# A minibinder against Spore-associated protein A

The surface covered by this 82-residue minibinder lay on the β-strands and adjoining loops of Spore-associated protein A from Streptomyces, where hydrophobic side chains sat among charged ones. All structures and effects described here were computed, and none was confirmed by experiment.

Target sequence: MANLCGAEYDTITLALRLPTDASRLGTLWVYGGNGAGSSQNTCSVFDNNTGTSKWMKLQLCDNYTNTPCDVDQGTFSQYAGPVWQKPGGCGTVTALMKASSSSSTYLINRVADNVTNCN

Starting binder: LKVLAVGANGDTLTADITDDGVEVLANAGKLWMSAKNLADAIAKLRRILRNFPLSPEERALVEMFVEMLRLYMRELKRGRRR

Predicted starting complex, target first:
Amino acid sequence: MANLCGAEYDTITLALRLPTDASRLGTLWVYGGNGAGSSQNTCSVFDNNTGTSKWMKLQLCDNYTNTPCDVDQGTFSQYAGPVWQKPGGCGTVTALMKASSSSSTYLINRVADNVTNCN
Amino acid sequence: LKVLAVGANGDTLTADITDDGVEVLANAGKLWMSAKNLADAIAKLRRILRNFPLSPEERALVEMFVEMLRLYMRELKRGRRR
């Protein structure tokens, strides 16, 4: 799991059980590290912990207004991502999960701000 | 691999996790503890939560840090399966 971002992303800066602490359908991971070339360079992976395929979207945006976000979405059995921002400091991660692409209900709908070092 | 938690007031805890053990550093790299492995580090940190008079900010930071370490420890056991 840690190697999906690349070995240079050697620091976990966020780990969240989703949708709640009591109910874990997924896990949101954010990685950084100075080995990635800058302490602000950011990678994220969003695990599927349900045991079956789910529609998932993982989006990582930096805090600049004109930089495109990096997005991975689809129906996945194991994880969405990795996604990167270079730099991604003070960035925002969005993690979405639905039972299928056609579902109207989100099992996970999380936005996390400031997910790696703002230096 | 490292785990970094940053508190609301900017205080930090960092774990440097290697095959040889875990070193936990506080603000500006001050060594806070050494442990044999992740399980040992988590146990020592939980003892601090039980036994030391932490400020609310310090308590929140240590609790967040412990949860991050716990999740990573479980992922290491799980992540070797494909």

The binder's first strand paired with a target strand through backbone hydrogen bonds to Asp10 and Ile12. Its second helix lay across target residues Ile12 to Arg17 and reached Trp29 and Asp47. Each variant was made from, and compared with, the best design up to that point, called the parent.

## The paired strand and the helix beside it

Mutating binder glutamate 75 to isoleucine was predicted to be very harmful. The glutamate, in the second helix, had rested against target Trp29, near the like-charged Asp47, whereas the variant could not be placed reliably. Isoleucine branches at its β-carbon, which may have suited this helical site poorly.

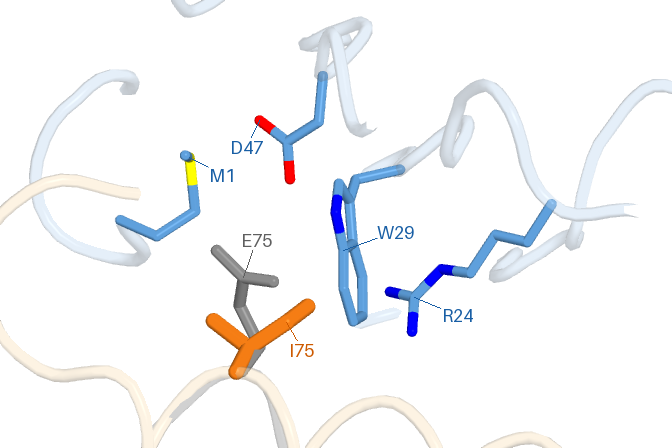
Glutamate 75 (gray) to isoleucine (orange), overlaid on the parent's pose, with target Arg24, Trp29 and Asp47 in blue. Here and below, any dashes link polar atoms that lie close in one sampled model; the text goes by what most predictions agree on, which may be fewer bonds.

The variant with leucine 1 changed to methionine outperformed the parent in silico and replaced it. At the start of the binder strand, leucine had touched only target Ile12, while methionine also reached Asp10 and Tyr31. Its longer, flexible side chain probably followed the surface more closely.

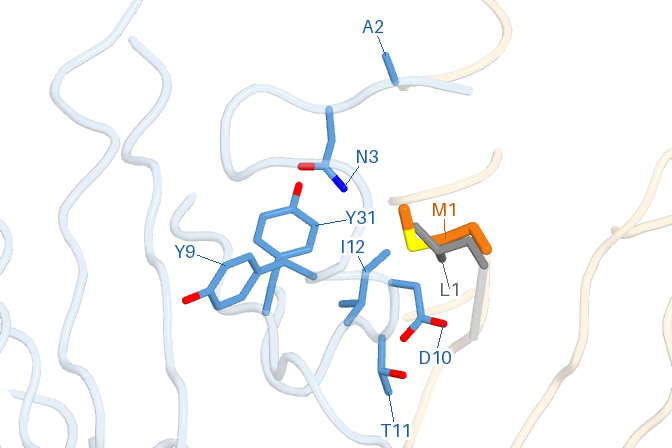
Leucine 1 to methionine, beside target Asp10, Ile12 and Tyr31.

Changing leucine 71 to lysine made predicted binding far weaker. This helix residue had lain against target Ala15, Leu16 and Arg17, and no dependable binding mode emerged for the variant. Lysine probably spoiled hydrophobic packing while bringing a positive charge close to Arg17.

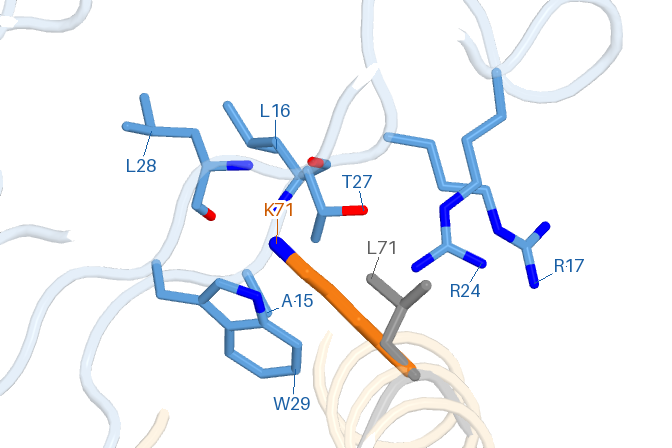
Leucine 71 to lysine, overlaid on the parent's pose near target Ala15, Leu16 and Arg17.

Leucine 4 to isoleucine was predicted to be harmless but no improvement, so the parent stayed. Isoleucine kept the strand's hydrogen bonding to target Ile12 and added a contact with Thr11. Because the pairing ran through the backbone, a similar side chain could presumably serve equally well.

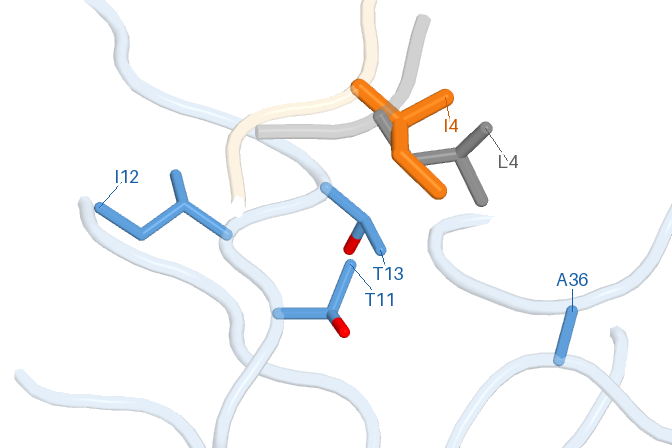
Leucine 4 to isoleucine, alongside target Thr11, Ile12 and Thr13.

With lysine 2 mutated to leucine, the binder was predicted to bind much more weakly. Lysine had paired through its backbone with target Asp10 and Ile12 and leaned on Thr11, but the variant's placement was uncertain. Leucine can form the same backbone bonds, so these contacts did not readily explain the loss.

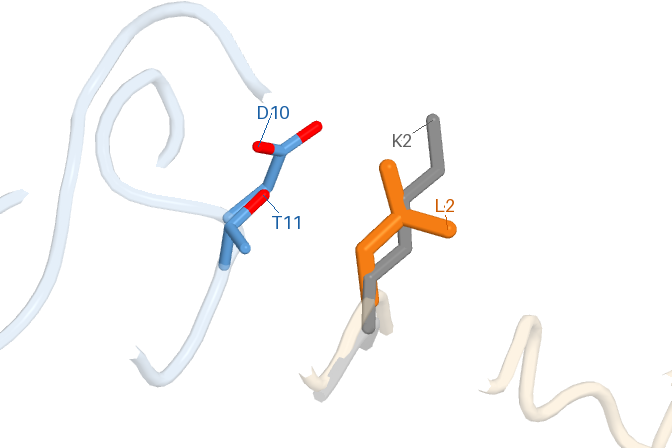
Lysine 2 to leucine, overlaid on the parent's pose by target Asp10 and Thr11.

## The helix flanks and the chain ends

Leucine 76 to isoleucine left predicted binding about the same and was not kept. This helix position lost its contact with the target's Met1, while binder Leu71 gained one with target Trp29. The changes may have offset each other.

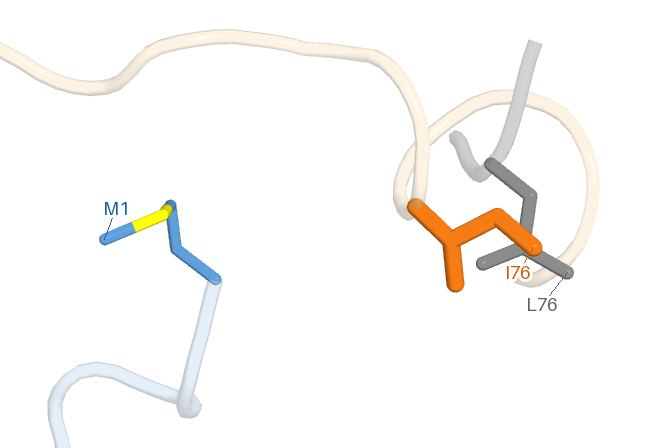
Leucine 76 to isoleucine, near the target's Met1.

A variant combining methionine 1 to phenylalanine with arginine 70 to aspartate greatly underperformed in silico. Phenylalanine still touched target Asp10, Ile12 and Tyr31, aspartate turned a like-charge approach to target Arg17 into a salt bridge, and binder Leu71 reached Trp29. These apparently favorable contacts did not account for the outcome, and neither mutation could be blamed alone.

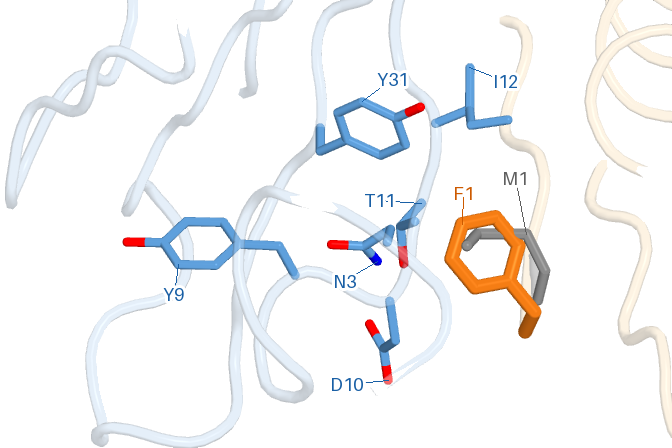
Methionine 1 to phenylalanine, among target Asp10, Ile12 and Tyr31.

Arginine 82 to lysine, at the binder's C-terminus, was predicted to be neutral, and the parent was retained. Arginine had rested on target Tyr79. Lysine kept that contact, touched target Phe76, formed a salt bridge with target Asp72 and hydrogen-bonded to the backbone of target Gly81. Extra contacts from a potentially mobile tail may have been worth little.

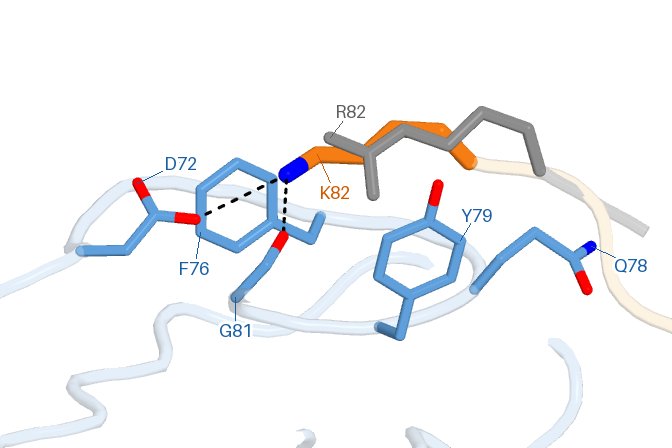
Arginine 82 to lysine, with target Asp72, Phe76, Tyr79 and Gly81.

Arginine 82 to tryptophan weakened predicted binding. The contact with target Tyr79 disappeared, and the bulky ring found no consistent partner. Together with the lysine variant, this suggested that a flexible, positively charged residue suited the terminus better.

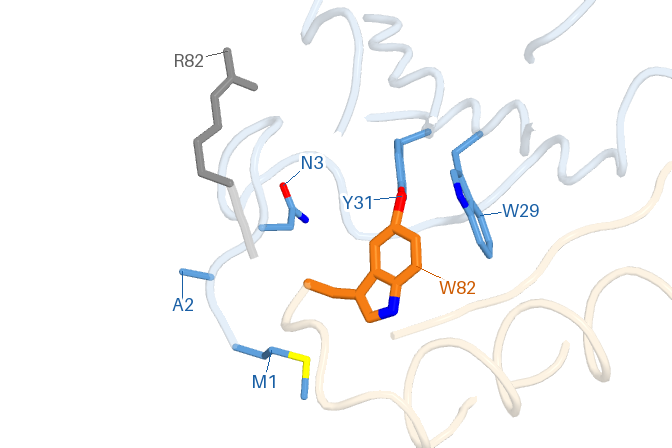
Arginine 82 to tryptophan, with the parent overlaid on the variant's pose near target Met1, Trp29 and Tyr31.

Mutating methionine 73 to leucine made little difference in silico, and methionine stayed. Neither residue engaged the target persistently from this helix position, consistent with a site outside the interface.

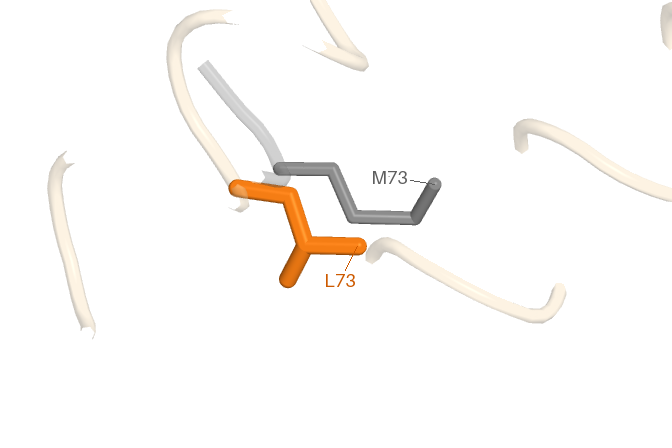
Methionine 73 to leucine, with no target residue close enough to show.

## The surface around target Ile12 and Trp29

Glutamate 75 to leucine was predicted to be helpful, and this variant became the parent. Glutamate had by then formed a salt bridge with target Arg24 but remained near Asp47. Leucine gave up both the attraction and the repulsion while staying on Trp29, which binder Leu71 now also touched. Since isoleucine had removed the same charge and fared badly, albeit in an earlier parent, leucine's shape and preference for helices probably mattered.

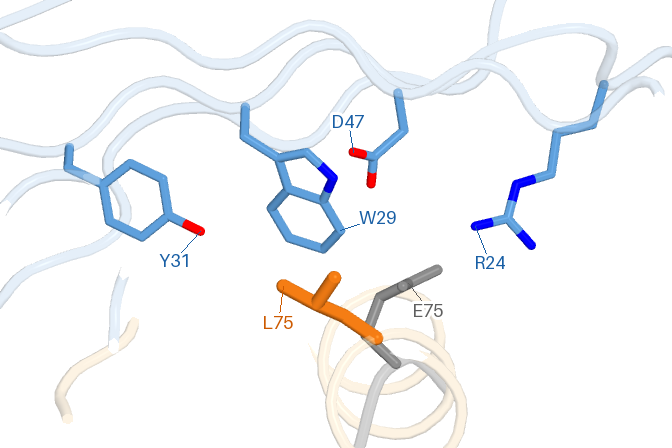
Glutamate 75 to leucine, facing target Arg24, Trp29 and Asp47.

When methionine 68 was changed to isoleucine, predicted binding became far weaker. Methionine had stretched from the helix over target Ile12, Thr13, Leu14 and Ala15, and the variant yielded no trustworthy complex. A shorter, β-branched side chain probably could not cover that stretch.

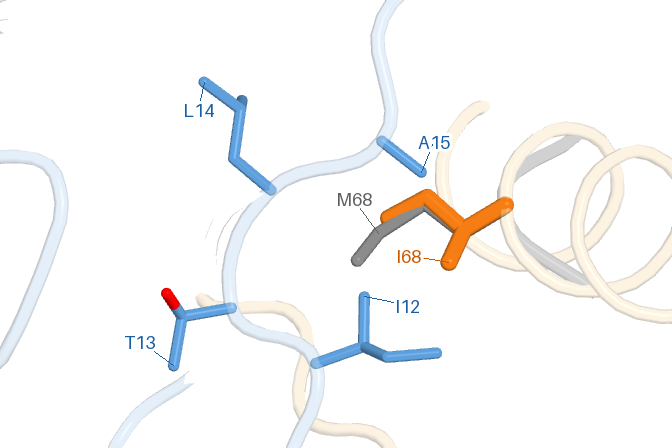
Methionine 68 to isoleucine, overlaid on the parent's pose above target Ile12 to Ala15.

Methionine 1 to threonine together with lysine 2 to leucine was predicted to be severely harmful. Methionine had covered target Asn3, Asp10, Thr11, Ile12 and Tyr31, with lysine pairing alongside, but the variant had no well-defined position. The lysine mutation had already been damaging alone, so threonine's share remained unknown.

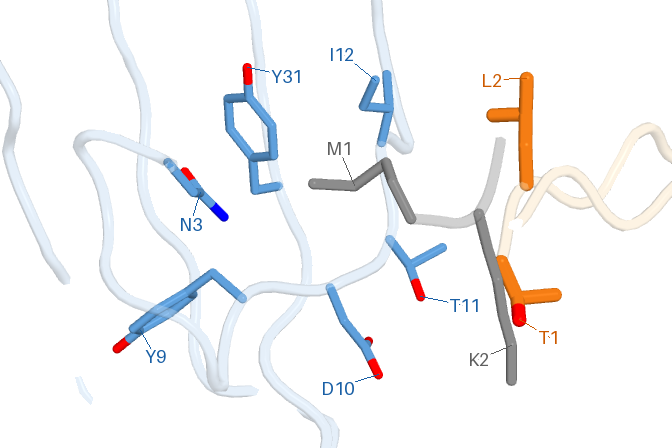
Methionine 1 to threonine and lysine 2 to leucine, overlaid on the parent's pose near target Asp10, Thr11, Ile12 and Tyr31.

Pairing methionine 1 to serine with leucine 4 to tyrosine gave a variant that underperformed badly in silico. The parent's packing at position 1 and backbone bonding from position 4 to target Ile12 gave way to an uncertain arrangement. Serine may have been too small or tyrosine too bulky, but their effects were not separated.

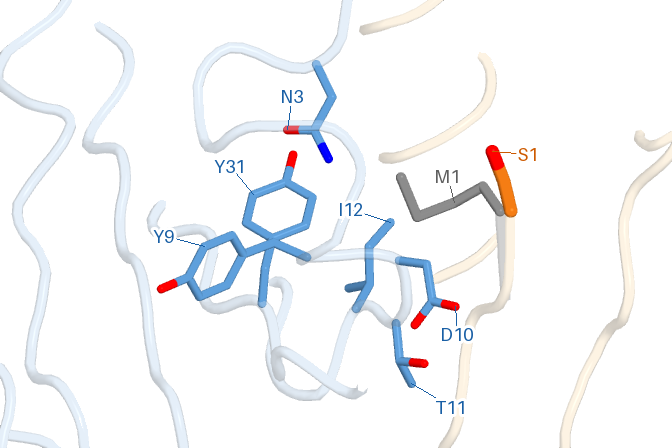
Methionine 1 to serine, overlaid on the parent's pose near target Asn3, Ile12 and Tyr31.

The variant carrying leucine 71 to phenylalanine and arginine 78 to lysine was predicted to bind far more weakly. Leucine had sat against target Ala15 and Trp29, and arginine had formed a salt bridge with target Asp47. With no reliable complex to inspect, crowding by the ring and lysine's shorter reach both remained possible causes.

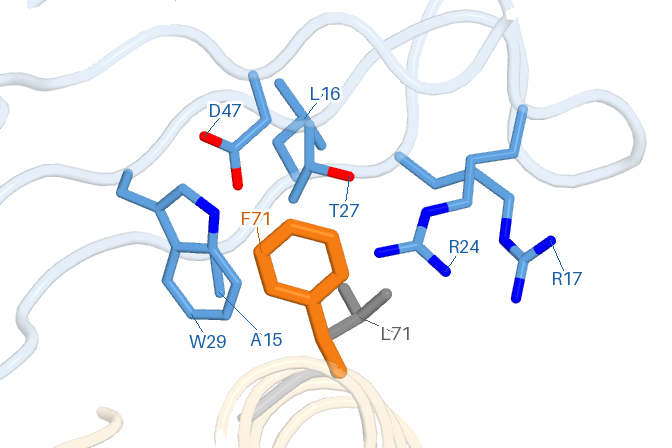
Leucine 71 to phenylalanine, overlaid on the parent's pose by target Ala15, Arg17 and Trp29.

## The periphery of the interface

Glutamate 67 to serine strengthened predicted binding and was carried forward. The helix exchanged a salt bridge with target Arg17 for a glancing contact, while binder Arg81 settled against target Asn49. Exposed salt bridges often contribute little, and losing this one may have let the binder adjust, although the local contacts did not explain the gain.

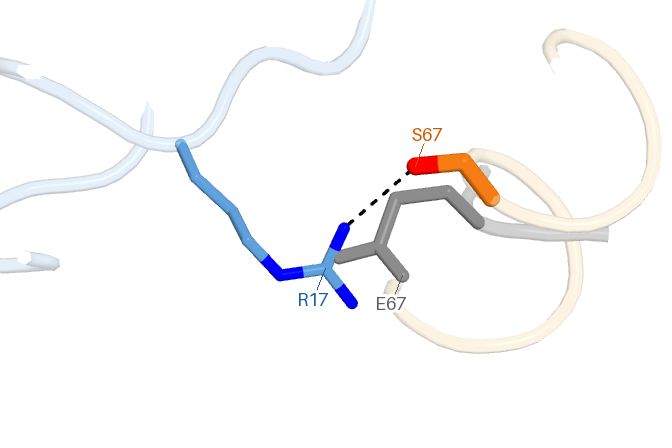
Glutamate 67 to serine, next to target Arg17.

With alanine 8 changed to glutamate and methionine 73 to histidine, the binder was predicted to bind more tightly, and both mutations were kept. Neither loop position 8 nor helix position 73 held a lasting target contact before or after. In the tail, Arg82 gained packing against target Thr50 as Arg81 lost its packing against Asn49. The benefit was presumably indirect and could not be assigned to either mutation.

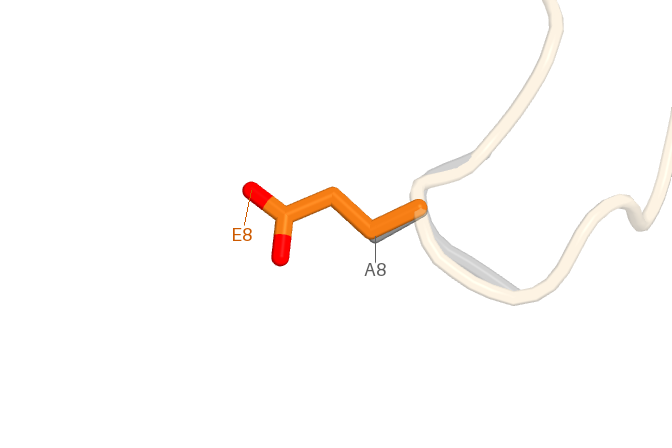
Alanine 8 to glutamate, with no target residue near enough to draw.

## The whole interface

This last variant was the best overall, with a confidently modelled interface, and it far outperformed the starting design in silico. It carried leucine 1 to methionine, alanine 8 to glutamate, glutamate 67 to serine, methionine 73 to histidine and glutamate 75 to leucine.

Final binder: MKVLAVGENGDTLTADITDDGVEVLANAGKLWMSAKNLADAIAKLRRILRNFPLSPEERALVEMFVSMLRLYHRLLKRGRRR

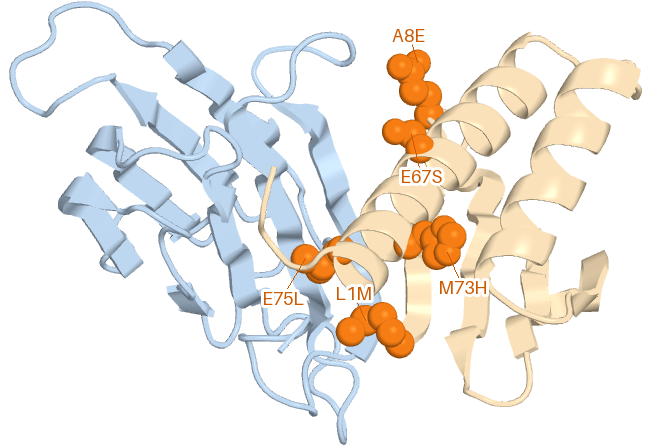
The final complex, with the target in pale blue, the binder in pale orange and side chains that differ from the start as orange spheres.

The predictions favored a binder whose residues 1 to 4 ran along target Asp10 to Ile12, with a flexible methionine at position 1 reaching Tyr31, lysine at 2, and leucine or isoleucine at 4. On the helix, they favored hydrophobic side chains without β-branching: Met68 over target Ile12 to Ala15, and Leu71 and Leu75 against Trp29, beside the binder's unchanged Tyr72. Serine was preferred to glutamate at 67, and arginine or lysine suited position 82 in the tail, where Arg80 formed the final model's salt bridge with target Asp47.

The predictions argued against isoleucine at 68 or 75, lysine at 71, leucine at 2 and tryptophan at 82. They also cautioned against choosing a variant for its salt bridges alone, since well-shaped hydrophobic packing beside the paired strand appeared to be the better guide on this surface.